# Designing a minibinder against TsaE

The target is TsaE from Bacillota, a protein involved in making the tRNA modification threonylcarbamoyladenosine.

Target sequence: MMNSLTTRTALELQQAGEHLGQLAMGGEVIILSGELGAGKTTFAQGVARGLGVTDYVTSPTFTLIHTYHGRLTLVHCDFYRLKNLQEAMDIGFLDYLVSDSIVLIEWGEAYIELMPKDYLHITIEPHGEGRLLQVSEGNSVLEKWVSTWQS

Starting binder, 94 residues with three helices: MSEFERQYREFLRLFQEESAIWDRLQAIPDKGSPEYQRVKRQYIEANERTMGYLESHPLETQARIRAEFIEYRRERFEEELREWRSGGGPRRRR

The site consists mostly of target loops. It includes the aromatic residues F62, Y80, W107 and Y111, the leucines L36 and L85, and charged residues such as R81, K83, E109 and E113.

All structures and binding outcomes here are computed rather than measured. Each trial mutates the parent, meaning the best binder so far, and mutations always refer to binder positions.

## Trial 1: E55W + R66D

Binder E55, in helix 2, rests against target L36. Binder R66, in helix 3, hydrogen-bonds to the target's G34 backbone, lies against its W107 and forms a salt bridge with its E109. What does E55W + R66D do?

Prediction: The variant is a far poorer predicted binder, with no reliable placement on the target. Aspartate probably puts a negative charge near target E109, though the bulky tryptophan may also interfere.

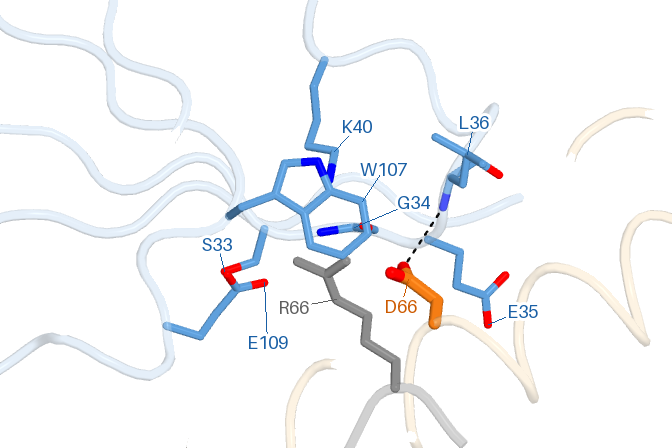
R66D near target G34, W107 and E109, with the old side chain gray, the new one orange and target residues blue. The close-ups each come from a single predicted structure, whose polar contacts are dashed; the description keeps to bonds found in a majority of the models.

## Trial 2: E78F + R93L

Binder E78, in helix 3, sits near the like-charged target E113, while R93 in the tail grazes target Q86. How do two hydrophobic replacements fare?

Prediction: Predicted affinity is about unchanged, and the parent stays. F78 only brushes target E113, L93 lies against target D95, and binder L81 picks up target L85. These contacts seem to add little overall.

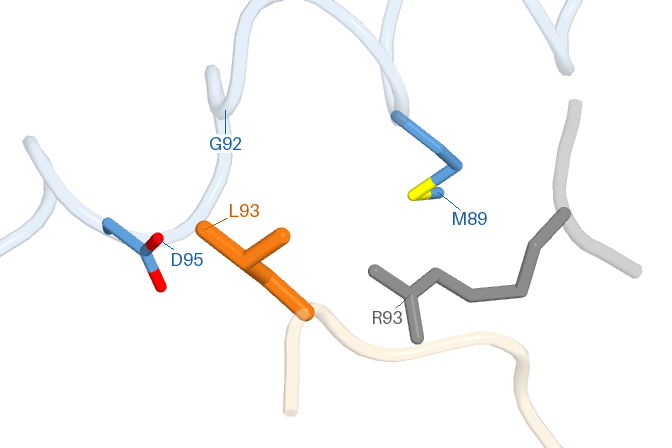
R93L near target M89, G92 and D95, with the old binder laid onto the new pose.

## Trial 3: K40Y + F69M

Binder K40, in helix 2, touches target F62, and F69, in helix 3, nestles against target Y80 and W107. What if the first position gains an aromatic ring and the second loses one?

Prediction: The pair is computed to be strongly unfavorable, and no dependable complex emerges. Flexible methionine may be a poor substitute for a flat ring beside two aromatics, but the tyrosine could share the blame.

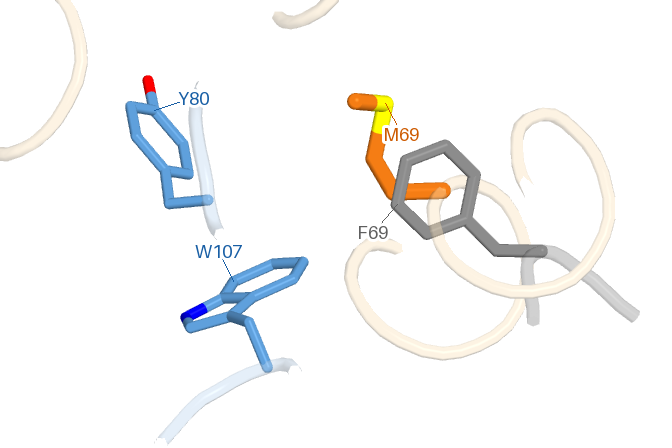
F69M beside target Y80 and W107.

## Trial 4: E18R + R66H

Binder E18, in helix 1, lies against target Y80 and hydrogen-bonds to it. R66 reaches target G34, W107 and E109. How does the interface respond to E18R + R66H?

Prediction: Predicted affinity falls sharply, and the binding position becomes uncertain. Arginine at 18 cannot accept a hydrogen bond as glutamate does and may repel target R81. Histidine, shorter and mostly neutral, may also be ill suited to position 66.

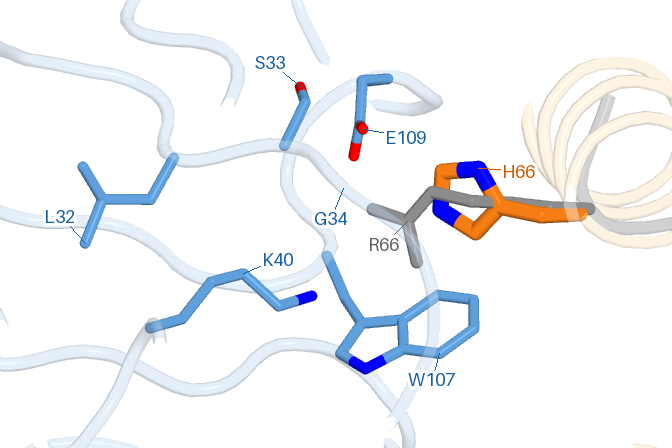
R66H near target G34, W107 and E109, with the variant laid onto the parent's pose.

## Trial 5: R92Y

Binder R92, in the tail, has no lasting contact with the target. Does a tyrosine there change anything?

Prediction: The variant scores level with the parent, which is kept. Y92 just skims target Q86, probably too lightly to matter.

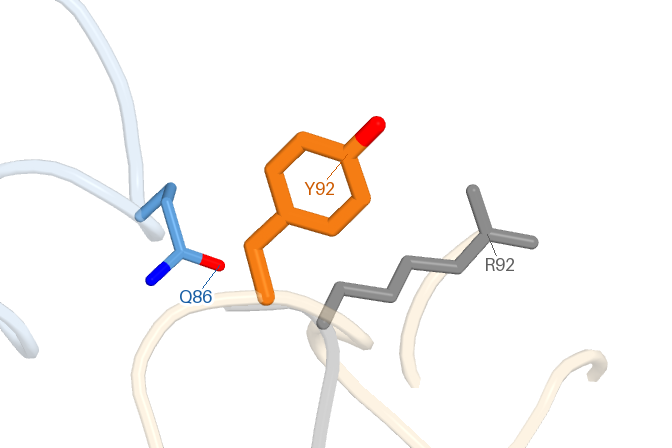
R92Y beside target Q86.

## Trial 6: E78R + R94E

Binder E78 lies near target E113, and the terminal R94 lightly touches target D90. What comes of reversing both binder charges?

Prediction: The pair is neutral in silico and is not adopted. R78 makes only glancing contact with target E113, and E94 has no steady partner. Opposite charges can be neighbors without forming a salt bridge, which may explain the flat result.

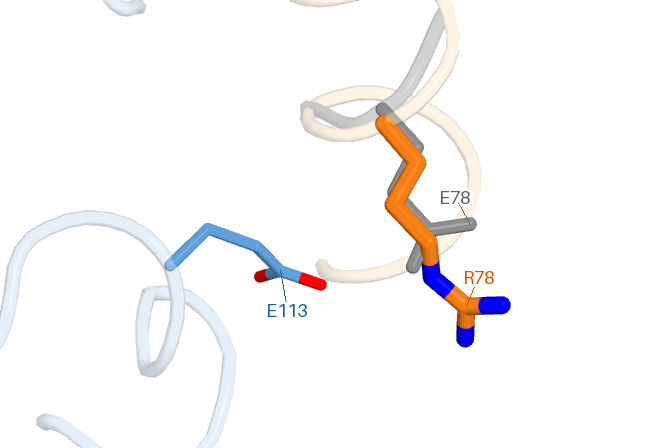
E78R beside target E113.

## Trial 7: F15L + E55Q

Binder F15, in helix 1, presses on target Y80, and E55 on target L36. Leucine keeps the hydrophobic character of one and glutamine the shape of the other. What is their joint effect?

Prediction: The variant scores far below the parent and cannot be placed with confidence. Losing a ring against target Y80 is a plausible cause, although E55Q cannot be cleared.

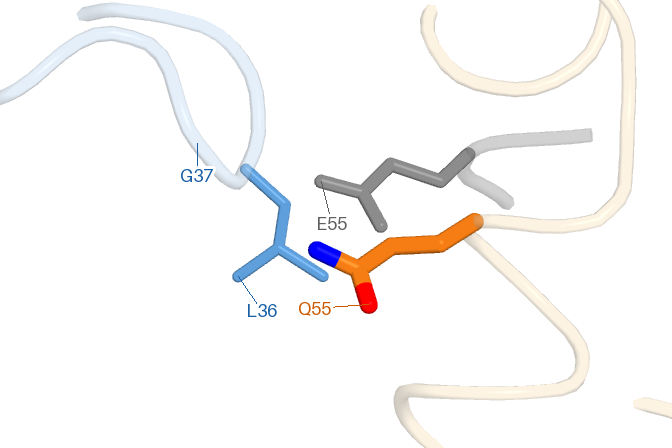
E55Q beside target L36 and G37.

## Trial 8: T50F + Q62I

Binder T50, in helix 2, only just reaches target Y80, and Q62, in helix 3, brushes target E35 and L36. What happens when both become hydrophobic?

Prediction: The design underperforms badly in silico, with no trustworthy binding mode. The faint original contacts do not explain so large a loss, though phenylalanine might crowd target Y80.

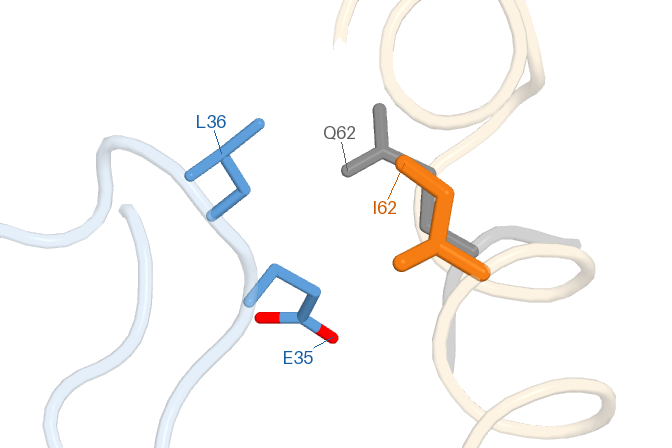
Q62I beside target E35 and L36.

## Trial 9: N47H

Binder N47, in helix 2, makes marginal contact with target Y80. How does a histidine compare?

Prediction: N47H is a better predicted binder and becomes the parent. H47 now sits against target Y80, and its ring probably offers more packing surface than the amide did. Contacts with target L36 also shift, from binder M51 and E55 to R66.

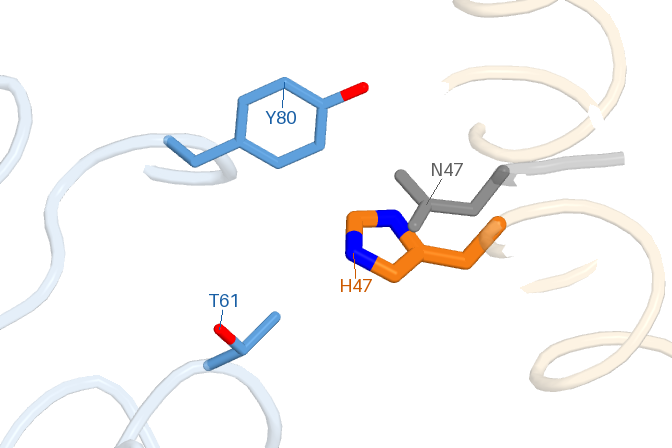
N47H beside target T61 and Y80.

## Trial 10: R73K + E80S

In helix 3, binder R73 hydrogen-bonds to target Y111 and the backbone of target Y80 and L82. Binder E80 touches target N84 and L85 and hydrogen-bonds to the latter's backbone. What follows from shortening both side chains?

Prediction: Predicted affinity rises, and both mutations join N47H in the parent. K73 keeps those hydrogen bonds and adds packing against target Y111. S80 retains the backbone bond and the contact with target N84. Binder M51 and E55 return to target L36, while R66 leaves it and loses a salt bridge to target E125. The shorter residues may fit this loop more comfortably, but neither can be credited alone.

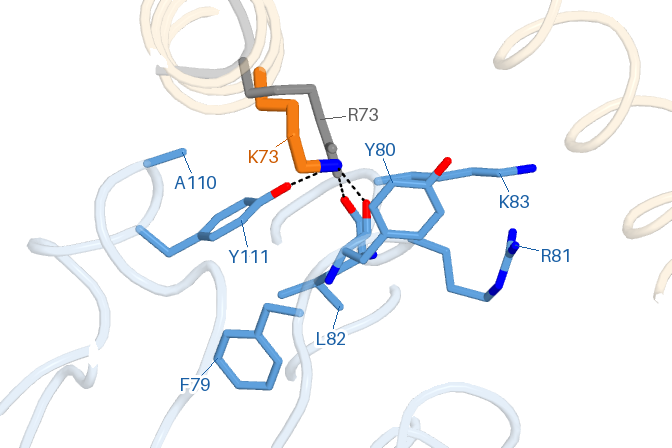
R73K among target F79, Y80, L82 and Y111.

## Trial 11: R66L + K73F

Binder R66 donates a hydrogen bond to the backbone of target G34, as K73 does to target Y80 and L82. Each also lies against a target aromatic, W107 and Y111 respectively. Do hydrophobic residues suit these places?

Prediction: The changes are computed to be highly unfavorable, leaving no credible pose. Neither new side chain can donate a hydrogen bond, so target backbone carbonyls are probably left without partners.

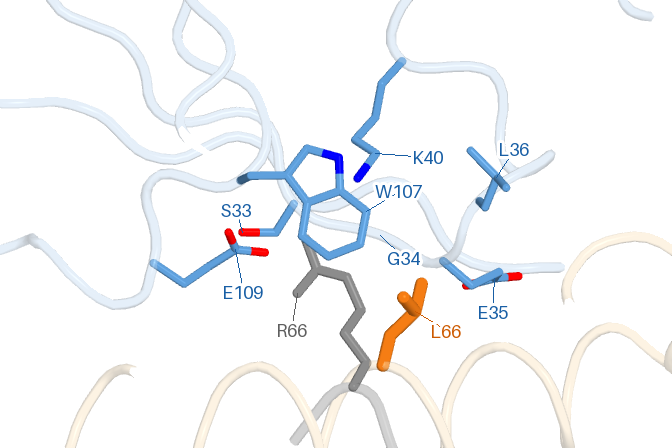
R66L near target G34, W107 and E109.

## Trial 12: E18Q + R66K

Binder E18 hydrogen-bonds to target Y80, while R66 engages target G34, W107 and E109. What happens when the first loses its charge and the second becomes lysine?

Prediction: The variant scores below the parent and is dropped. Q18 still bonds to target Y80, and K66 to target G34, but the salt bridge to target E109 goes. Binder Y43 loses its hydrogen bond to target R81, while binder S19 gains one to target K83. The missing charge at 18, near target R81, may matter, but this pair cannot establish that.

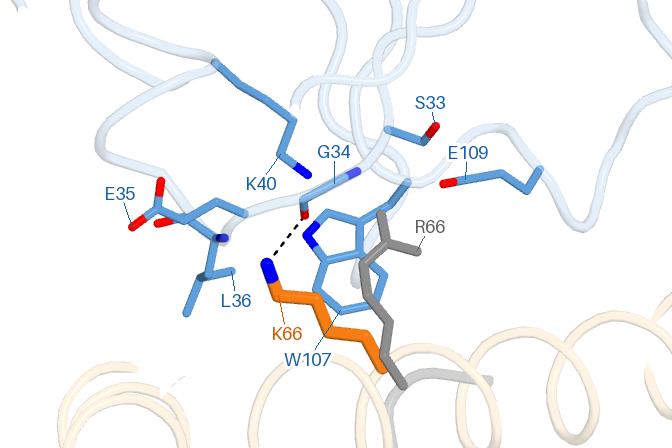
R66K near target G34, L36, W107 and E109.

## Trial 13: W22H + Y43F

Binder W22, in helix 1, and Y43, in helix 2, both lean on target F62 and R81, and the tyrosine hydrogen-bonds to that arginine. What is the effect of a smaller ring and a missing hydroxyl?

Prediction: Predicted affinity holds about steady, so the parent remains. H22 touches target R81 but no longer F62, and F43 touches both without the hydrogen bond. The remaining packing appears sufficient.

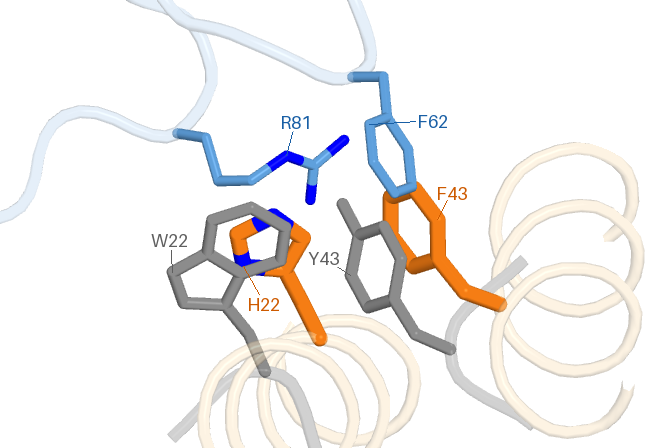
W22H + Y43F beside target F62 and R81.

## Trial 14: L54V + L59M

Binder L54, in helix 2, meets target L36, and L59, in helix 3, grazes target E35 and P126. Does reshaping these hydrophobic residues matter?

Prediction: The variant performs much like the parent in silico and is set aside. V54 still meets target L36, and M59 settles against target E35. This edge of the interface seems tolerant of modest changes in shape.

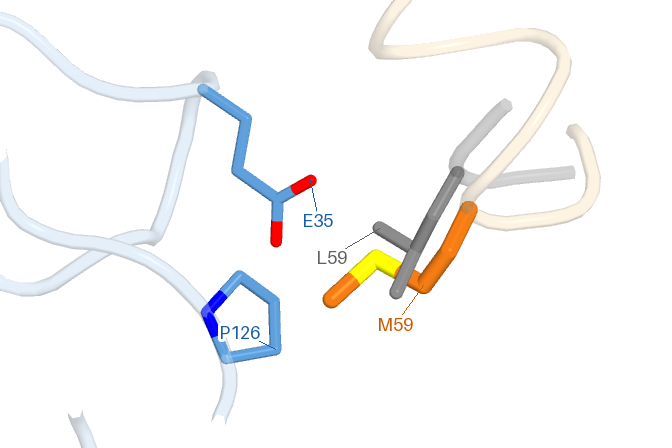
L59M beside target E35 and P126.

## Trial 15: R74A

Binder R74, in helix 3, hydrogen-bonds to the target's E109 backbone, touches its A110 and forms a salt bridge with its E113. What does cutting it back to alanine do?

Prediction: R74A scores about the same, and the parent stands. Of those contacts, A74 keeps only target A110, and binder I70 also loses touch with target W107. The arginine's polar bonds may be worth little because water competes for the same groups.

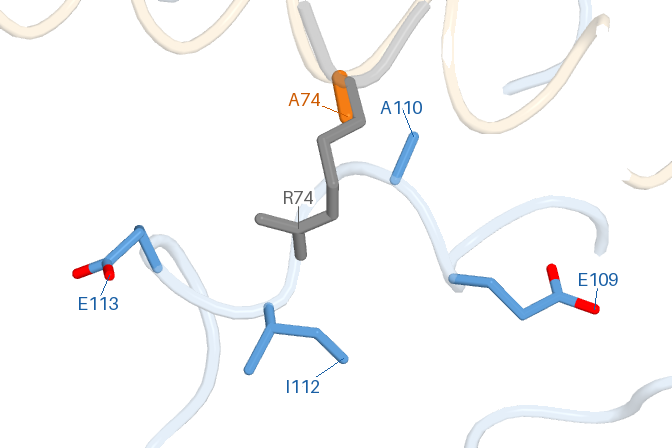
R74A near target E109, A110, I112 and E113.

## Trial 16: E18K + D23N

In helix 1, binder E18 bonds to target Y80, and D23 forms a salt bridge with target K83. How does a more positive helix fare?

Prediction: It is a much poorer predicted binder, and its position on the target is unresolved. This face probably needs negative charge opposite target R81 and K83. That agrees with trials 4 and 12, though position 18 changes alongside another each time.

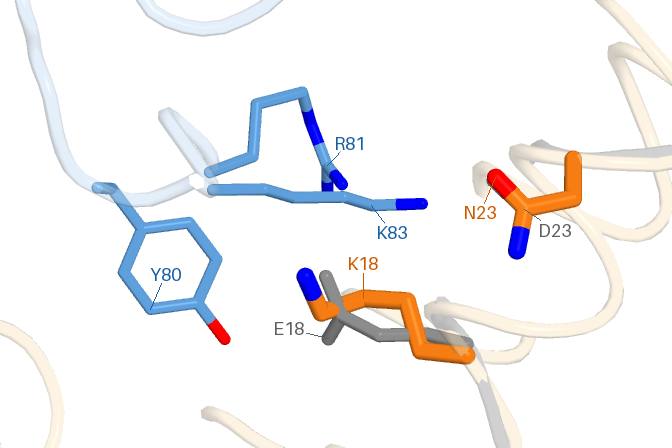
E18K + D23N near target Y80, R81 and K83, with the variant laid onto the parent's pose.

## Trial 17: R66K

Binder R66 bonds to target G34, lies on target W107 and pairs with target E109, close to the target's own K40. What does lysine do here by itself?

Prediction: The mutation is computed to be about neutral and is not carried forward. K66 keeps the contacts with target G34 and W107 but loses the salt bridge, which therefore looks dispensable. The decline in trial 12 now points to E18Q, alone or in combination with R66K.

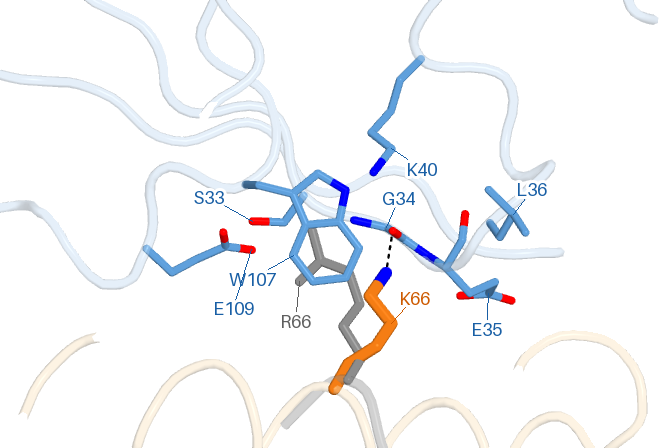
R66K near target G34, K40, W107 and E109.

## Trial 18: Y43E + R93S

Binder Y43 rests on target F62 and R81 and hydrogen-bonds to the latter. In this parent, R93 in the tail forms a salt bridge with target D90. What does Y43E + R93S bring?

Prediction: The variant outperforms the parent in silico and replaces it. E43 still touches target F62 and now forms a salt bridge with target R81. S93 has no stable contact, and binder F77 loses target N84. The new charge pair is the likeliest source of the gain, though neither mutation is tested alone.

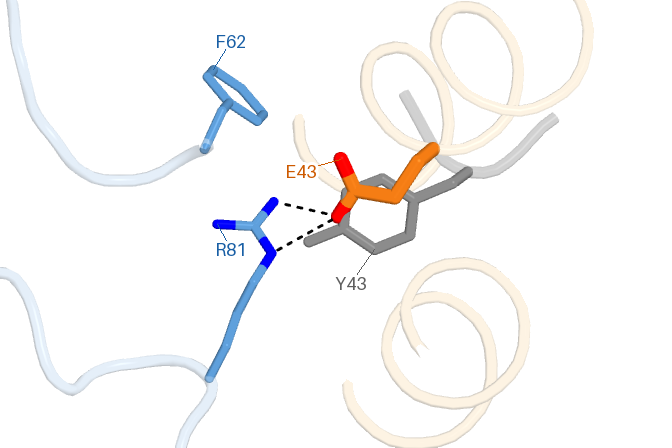
Y43E beside target F62 and R81.

## The resulting design

The best design carries Y43E + N47H + R73K + E80S + R93S. It is a far better predicted binder than the start, and its interface is modelled with confidence.

Final sequence: MSEFERQYREFLRLFQEESAIWDRLQAIPDKGSPEYQRVKRQEIEAHERTMGYLESHPLETQARIRAEFIEYKRERFEESLREWRSGGGPRRSR

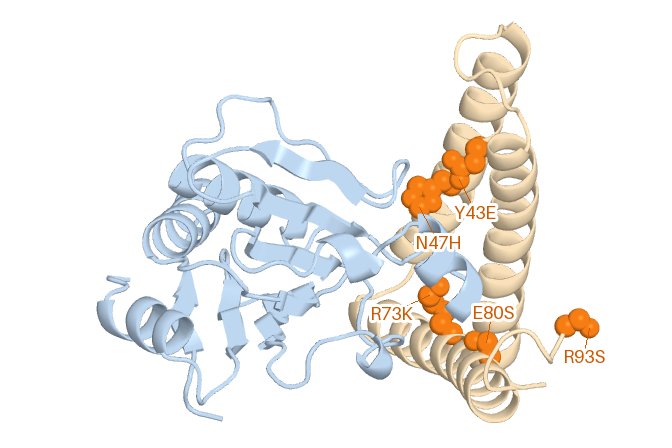
The final complex, with the target pale blue, the binder pale orange and side chains that differ from the start as orange spheres.

## What TsaE wants from a binder

The predictions favor surrounding target Y80 with binder F15, H47, M51 and F69, plus a hydrogen bond from E18. They also favor acidic residues facing the target's basic pair: in the final model, binder E18 and E43 pair with target R81, and D23 with target K83.

At binder positions 66 and 73, they favor long, positive hydrogen-bond donors. Arginine or lysine serves at 66, against target W107, and lysine at 73 reaches the backbone of target F79, Y80 and L82. Farther along, the small binder S80 bonds to the backbone of target L85, while binder F77 and W84 cover that leucine.

Binder positions 74 and 78 and the tail appear to offer little leverage. The changes to avoid are removing the negative charge at 18, placing acidic or neutral residues at 66 or phenylalanine at 73, losing the rings at 15 or 69, and combining T50F with Q62I. Each of these warnings rests on paired mutations, so the predictions speak more firmly against the pairs than against any single change.